Designing an antibody Fv against SinR

The target is SinR, a helix-turn-helix transcriptional regulator from Bacteroidota. The site spans two stretches of its chain, each a short loop flanked by helical residues.

Target sequence: MLNFAFMDIKIKFGQKVKELRLEKGLSQEAFAHLAELDRTYISSIEKGDRNVSITVIEKIATALDIEITKLFEWKKE

Starting Fv: VH: QVQLVQSGAEVKKPGASVKVSCKAFGYTFTKYSIHWVRQAPGQGLEWVGWIIIRRGKTNYAQKFQGRVTMTRDTSISTAYMELSRLRSDDTAVYYCARDTTTFGAWDIWGQGTMVTVSS VL: DIQMTQSPSSVSASVGDRVTIACRASESIEDFFNWYQQRPGKAPQLLIYAASTLQSGVPSRFSGSGSGTDFTLTINSLQPEDFATYYCQQRFGYPLTFGGGTKLEIK

Structure prediction before any mutation:
């Protein structure tokens, strides 16, 4: 596995989504409800299996009650 | 000190509405969510719904959908819960509680507001 | 809706006793589960979140365990201030739901 700096952008995004969701104490089921998305779609996003649209990114930020930019604050190794 | 202070007890007739206030002190009101929970006399706790203060987005238990409205006024750090078409089984103490941004813990609760519905 | 079933509904115990309270969810809720304490005439207070993590300021005589469907609150060496009603809560899905409560009384 490559270090975080060289990982696929979808994997970086999915890991950040999962991190922020868990900080809010949300299950994937609760988070999907708030985001108005399917639970399996949320699981796929967090695994890095989805290339999400800007509209989906907005739904995620709204459900987490954060600024969209927080979803892209990724740390390097 | 961080606290939530609720409005005083209310006595209402069936069919009326009640609006309970919950004023926040000692923290940045817009950073957190507020849950509303009720407790009928001698009974357990029942979740009514919540509001995300910053965005004003609400989520209500299905049982209350169509009868409850949760709002806030960020200029005075106050959340509100309005329950309409009251009936005797709405008699309860209504609590507001702050949902933390860490692991979804409800760390601060208001003192409760007794709402009595009697004919 | 996810139903939370608490047992027992009440228990009598003495200062210094060890008490265990159980809560069962009608479906898996992973560890999205909290315990609250409510003293008479007071608002509930958070004791434990994420099934086993003590809230800041909660005495170490309280402990929580479990995941999935079966959860336990244990109170070691009961103190006079522990006589209260205890509620479990799930945060896995909406609506959020509580158990029916366990009233802990002085014997």

Antibody residues carry H: for the heavy chain or L: for the light, numbered sequentially along each chain; target residues have no prefix. However plausible they look, all structures and binding effects here are computed, not measured.

1. H:K57Y replaces a CDR-H2 lysine that forms a salt bridge with E36. As long as it is included, the binder is predicted to fall far short of the starting design, which remains the current lead. No reliable binding arrangement emerges, so lost charge and added bulk are both possible causes.

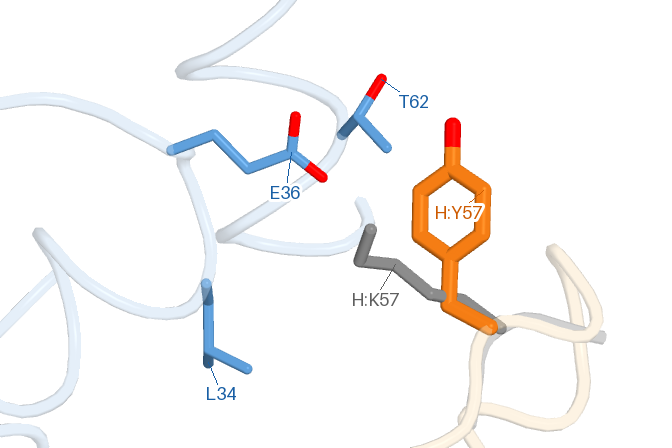
H:K57Y overlaid on the starting pose near L34, E36 and T62, with the old side chain gray, the new one orange and target residues blue. The close-ups each come from a single predicted structure, whose polar contacts are dashed; the discussion ignores those that don't recur across predictions.

2. H:I52R + H:R54Y + H:R55Y + L:F92Y alters CDR-H2 and CDR-L3. All three heavy-chain residues contact D65; H:R54 also pairs with E67, and H:R55 reaches T62 and I66. L:F92 lies against S27 and E29. The set may render the binder more potent, and this mutant becomes the current lead. Both heavy-chain tyrosines rest on D65 and, like H:I53, hydrogen-bond to it through their backbones, while H:R52 and L:Y92 keep their predecessors' contacts. H:F103 gains L22, and H:K57 trades its salt bridge for packing against T62. Close fit may outweigh charge pairing here, though no single substitution can be credited.

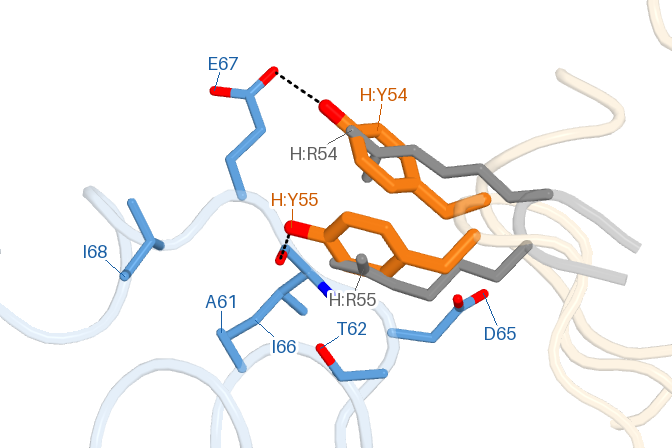
H:R54Y and H:R55Y with T62, D65, I66 and E67.

3. L:F32W + L:Y92L enlarges the CDR-L1 ring covering G25, L26 and S27, and removes the ring against S27 and E29. The pair leaves the Fv a much weaker predicted binder. The complex cannot be modelled with confidence; perhaps this target loop demands particular ring shapes.

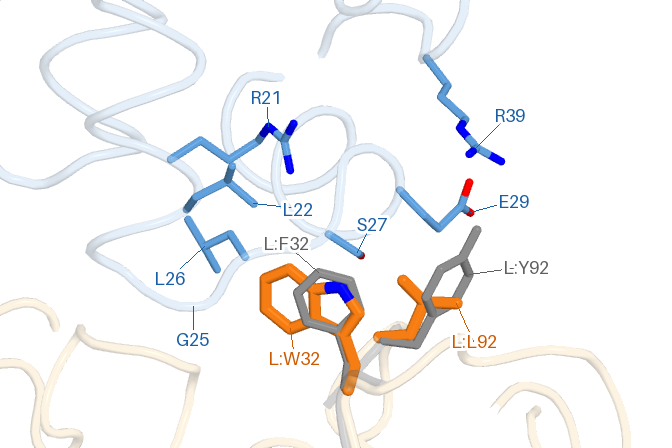
L:F32W + L:Y92L overlaid on the earlier pose near G25, L26, S27 and E29.

4. H:N59T changes a CDR-H2 residue that only grazes H33 and L34. The short version: likely better binding, so the substitution joins the current lead. Threonine touches the same residues just as lightly, and the contacts do not explain the gain.

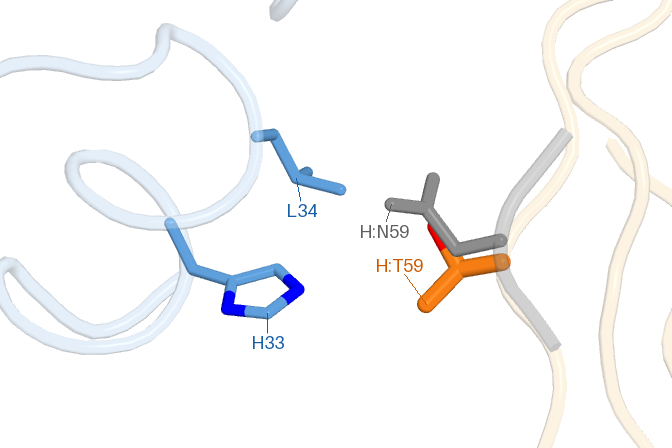
H:N59T beside H33 and L34.

5. H:I53V + H:T101F + L:F32V + L:R91A involves both stretches. H:I53 bonds to D65, H:T101 brushes E23 and K24, L:F32 covers G25 to S27, and L:R91 hydrogen-bonds to the backbone of K24 and G25. Should these substitutions be adopted, the target is expected to be held far more weakly. No dependable pose results. Shrinking two light-chain side chains may leave the G25 loop unsupported.

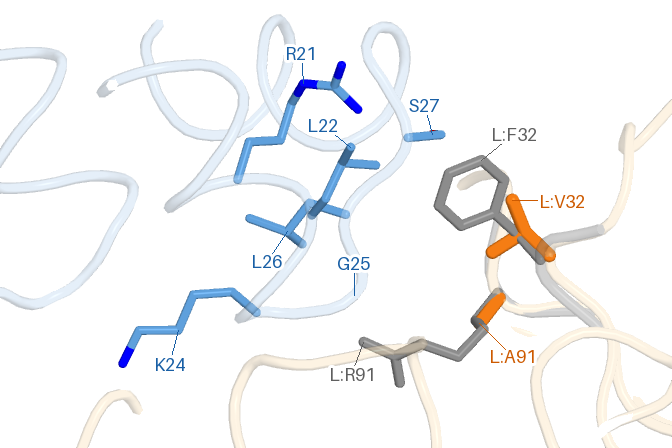
L:F32V and L:R91A overlaid on the earlier pose near K24 through S27.

6. H:G104F puts a ring on a CDR-H3 glycine that skims E23, K24 and G25. Assessed for binding, this mutant is predicted to bind far less strongly than the current lead. Its placement is uncertain, but glycine may be needed for clearance or for a backbone bend that other residues resist.

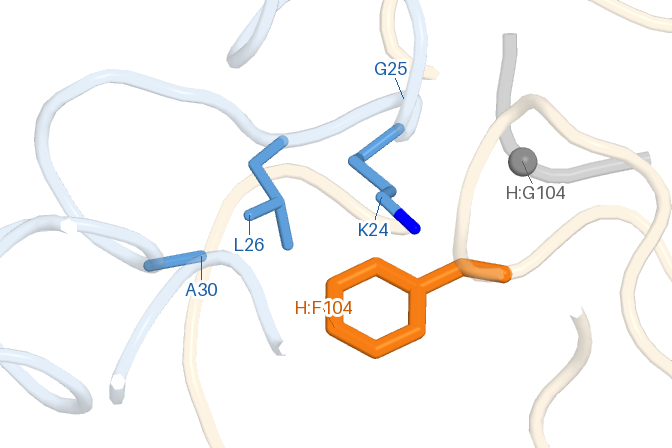
H:G104F overlaid on the earlier pose near K24, G25, L26 and A30.

7. H:W50V + H:K57T + H:T102R + L:Y94Q replaces two aromatics that meet L34, with L:Y94 also covering A30 and H33. H:K57 rests on T62, and H:T102 grazes E23. As long as these substitutions are included, the binder is expected to badly underperform the current lead. H:V50 loses steady contact, the other three touch only lightly, and H:F103 loses its backbone bond to E23. Uncovering hydrophobic L34 is a plausible cost.

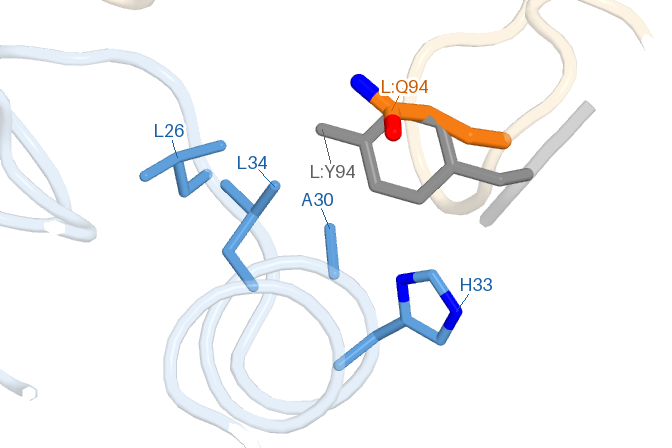
L:Y94Q with L26, A30, H33 and L34.

8. H:Y54K swaps out the tyrosine that packs against and hydrogen-bonds to D65 and E67. It may render the binder less potent than the current lead. Lysine hardly reaches D65; H:Y55 gains a bond to E67 but leaves T62, and H:F103 loses its hold on L22 and E23. Even beside two acidic residues, a ring's broad surface seems more useful than a flexible positive charge.

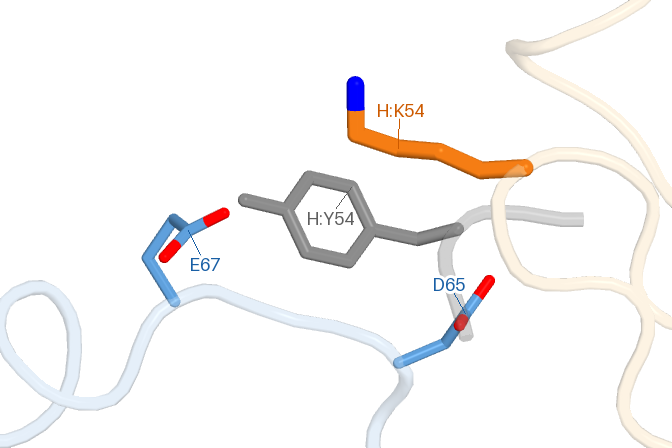
H:Y54K beside D65 and E67.

9. L:R91V + L:Y92E changes CDR-L3 neighbors, the first bonded to K24 and G25, the second lying against S27 and E29. The pair leaves the Fv a far weaker binder by prediction, with no trustworthy pose. Valine cannot make arginine's side-chain hydrogen bonds, and glutamate may repel E29.

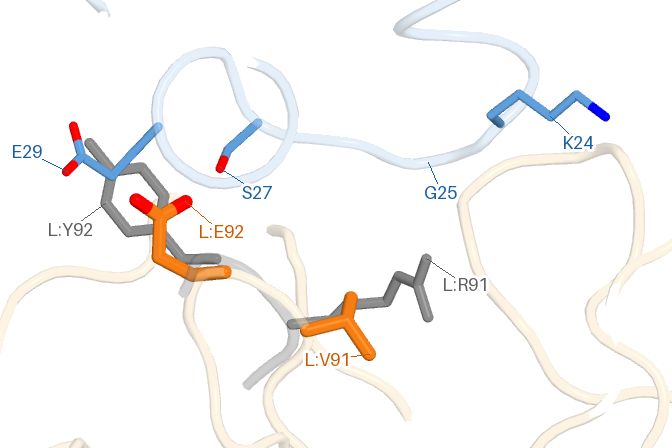
L:R91V + L:Y92E with K24, G25, S27 and E29.

10. H:Y54D + H:Y55F alters the two tyrosines spanning T62, D65, I66 and E67. In short: likely worse binding. H:D54 brings a negative charge close to D65, H:F55 retains only packing on D65, and H:I53 loses its bond. Repulsion probably loosens the loop, although the missing hydroxyl at H:55 may contribute.

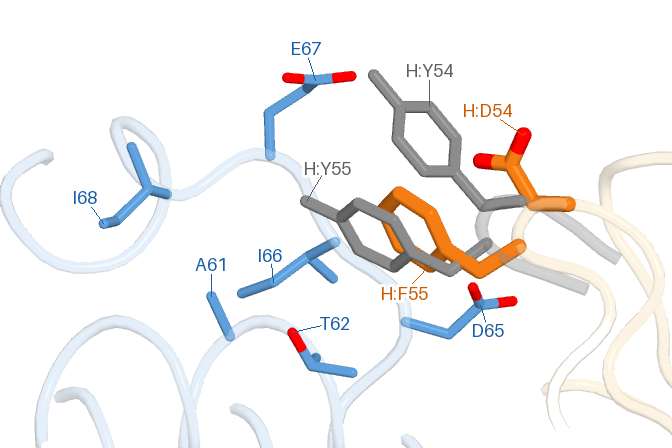
H:Y54D + H:Y55F with T62, D65, I66 and E67.

11. L:F32Y adds a hydroxyl to the ring over G25, L26 and S27. Should it be adopted, the target is predicted to be held much more weakly. No convincing complex is found. This isolated change suggests a snug spot, with no room or no partner for a polar tip.

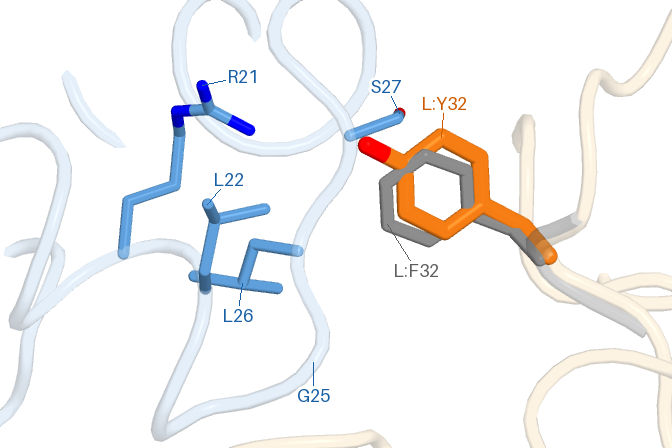
L:F32Y overlaid on the earlier pose near R21, L22 and G25 through S27.

12. H:W50I + H:D99Q + H:F103M + L:F32G removes the rings on L34 (H:W50), L22 (H:F103) and the G25 loop (L:F32); H:D99 has no steady target contact. When binding is computed, this mutant binds far less strongly than the current lead. Its pose is unresolved, but losing so much aromatic surface is a likely cause.

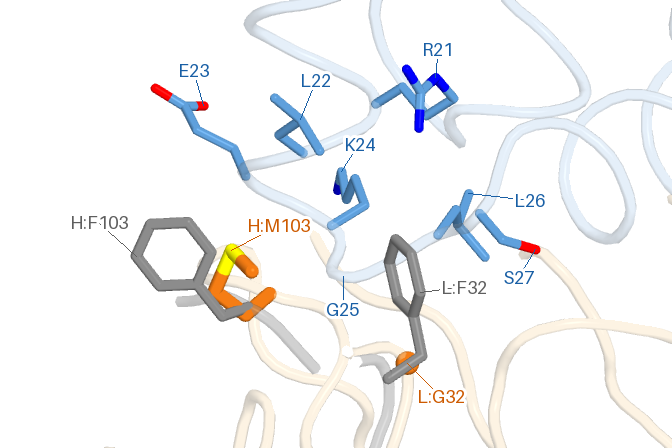
H:F103M and L:F32G with R21 through S27.

13. H:Y54A + H:G104Y takes a ring away from D65 and E67 and adds one where glycine skims E23 to G25. As long as both are included, the binder is predicted to trail the current lead by far. H:A54 only grazes D65 and H:Y104 only K24, while H:I53 and H:F103 lose their backbone bonds. Both heavy-chain loops appear less well seated.

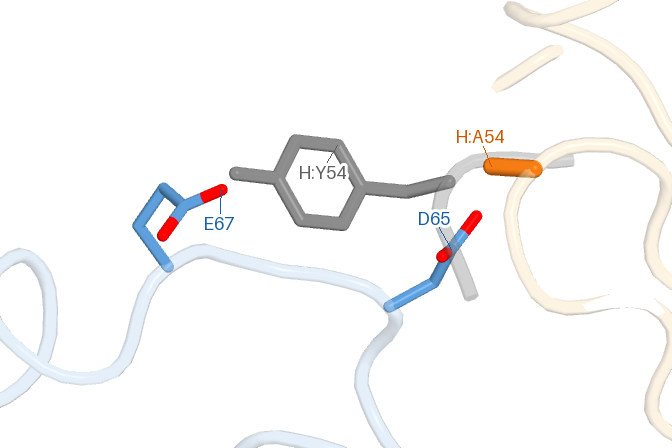
H:Y54A beside D65 and E67.

14. H:G104N + L:F32W enlarges two residues that meet G25, the glycine lightly and the phenylalanine closely. The pair may render the binder much less potent than the current lead. No clear pose emerges; crowding would fit the earlier enlargements at both positions.

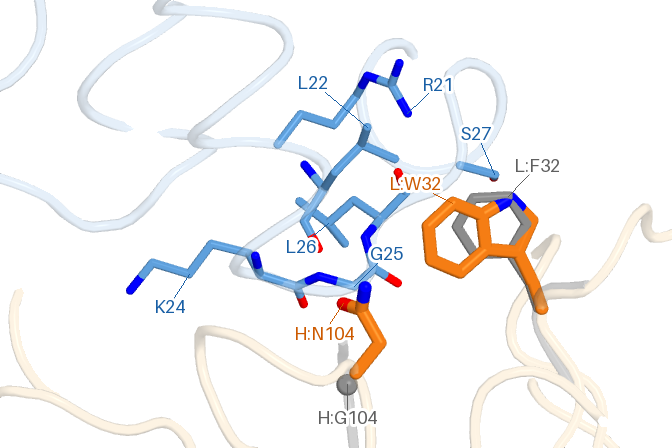
H:G104N + L:F32W overlaid on the earlier pose near K24 through S27.

15. H:R52H + H:Y54L + H:T59F + H:T101K replaces two residues packed against D65 and two at the margins, H:T59 near H33 and L34 and H:T101 near E23 and K24. The set leaves the Fv a much weaker predicted binder. With the geometry uncertain, disrupted packing around D65 is only one candidate explanation.

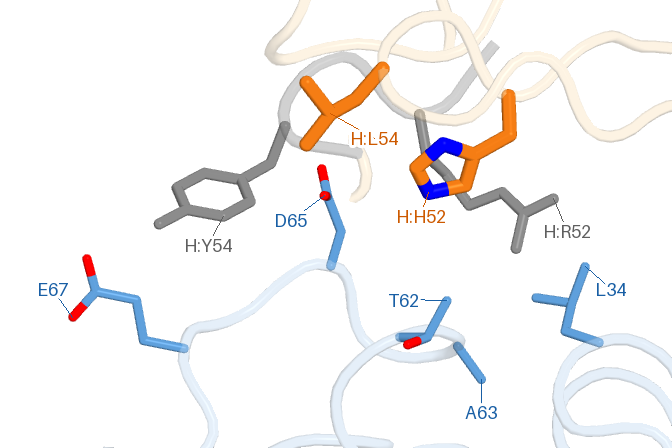
H:R52H and H:Y54L with T62, A63, D65 and E67.

16. H:Y54S + H:Y55R + H:T59N + H:T101G removes both tyrosines from the D65 loop and changes the same two marginal threonines. The short version: likely worse binding. H:S54 hydrogen-bonds to D65 and H:R52 to the backbone of T62 and A63, but H:R55 scarcely meets D65 and H:I53 loses its bond. The new polar contacts apparently cannot repay the lost packing.

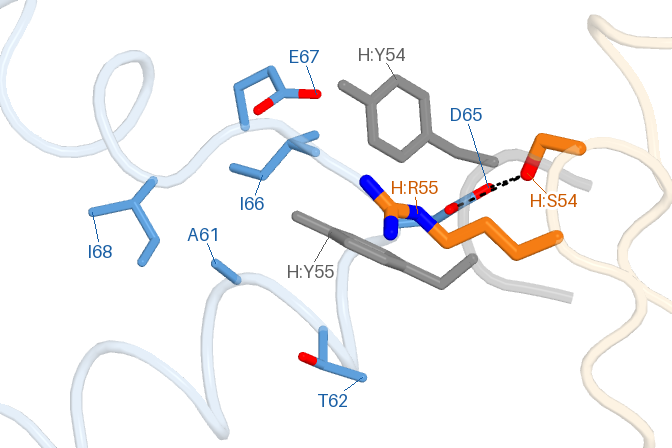
H:Y54S and H:Y55R with T62, D65, I66 and E67.

17. H:T101S + L:R91K trims the threonine brushing E23 and K24 and replaces the arginine bonded to the backbone of K24 and G25. Should the pair be adopted, the target is expected to be held more tightly, and this mutant becomes the current lead. H:S101 stays marginal, L:K91 merely grazes G25, and H:Y54 gains packing against I66. A small resettling may help, but the local contacts do not explain the gain.

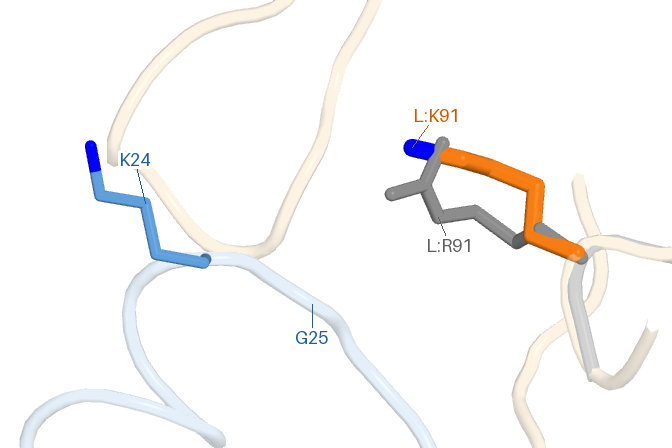
L:R91K beside K24 and G25.

Mutant 17 is the best design overall, carrying H:I52R + H:R54Y + H:R55Y + H:N59T + H:T101S + L:R91K + L:F92Y. It is predicted to bind far better than the start, through a confidently modelled interface.

Final Fv: VH: QVQLVQSGAEVKKPGASVKVSCKAFGYTFTKYSIHWVRQAPGQGLEWVGWIRIYYGKTTYAQKFQGRVTMTRDTSISTAYMELSRLRSDDTAVYYCARDTSTFGAWDIWGQGTMVTVSS VL: DIQMTQSPSSVSASVGDRVTIACRASESIEDFFNWYQQRPGKAPQLLIYAASTLQSGVPSRFSGSGSGTDFTLTINSLQPEDFATYYCQQKYGYPLTFGGGTKLEIK

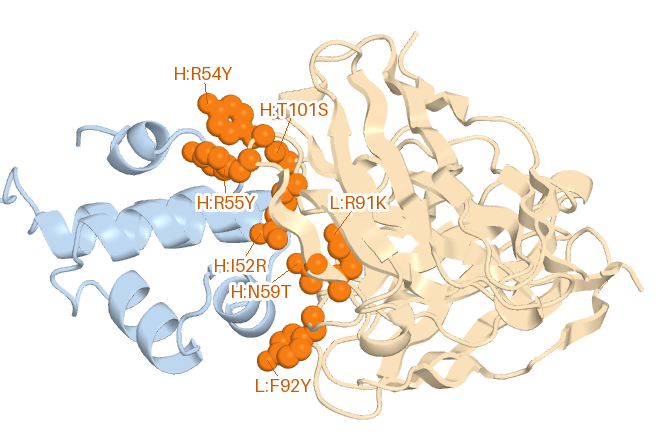
The final complex, with the target pale blue, the binder pale orange and side chains that differ from the start as orange spheres.

Against SinR, the predictions favor aromatic packing backed by main-chain hydrogen bonds. Around D65 they favor tyrosines at H:54 and H:55, supported by H:R52, the H:I53 backbone and H:K57. Along the other stretch they favor phenylalanine at L:32 over the G25 loop and glycine at H:104. They also support keeping rings at H:103 for L22, L:92 for S27 and E29, and H:50 and L:94 for L34, although these were changed only in combinations. At the margins, threonine is preferred at H:59, as is the pairing of H:S101 with L:K91.

The predictions argue against charged or small residues at H:54, tyrosine at H:57, bulk at H:104, probably an acid near E29, and even one added hydroxyl on L:F32.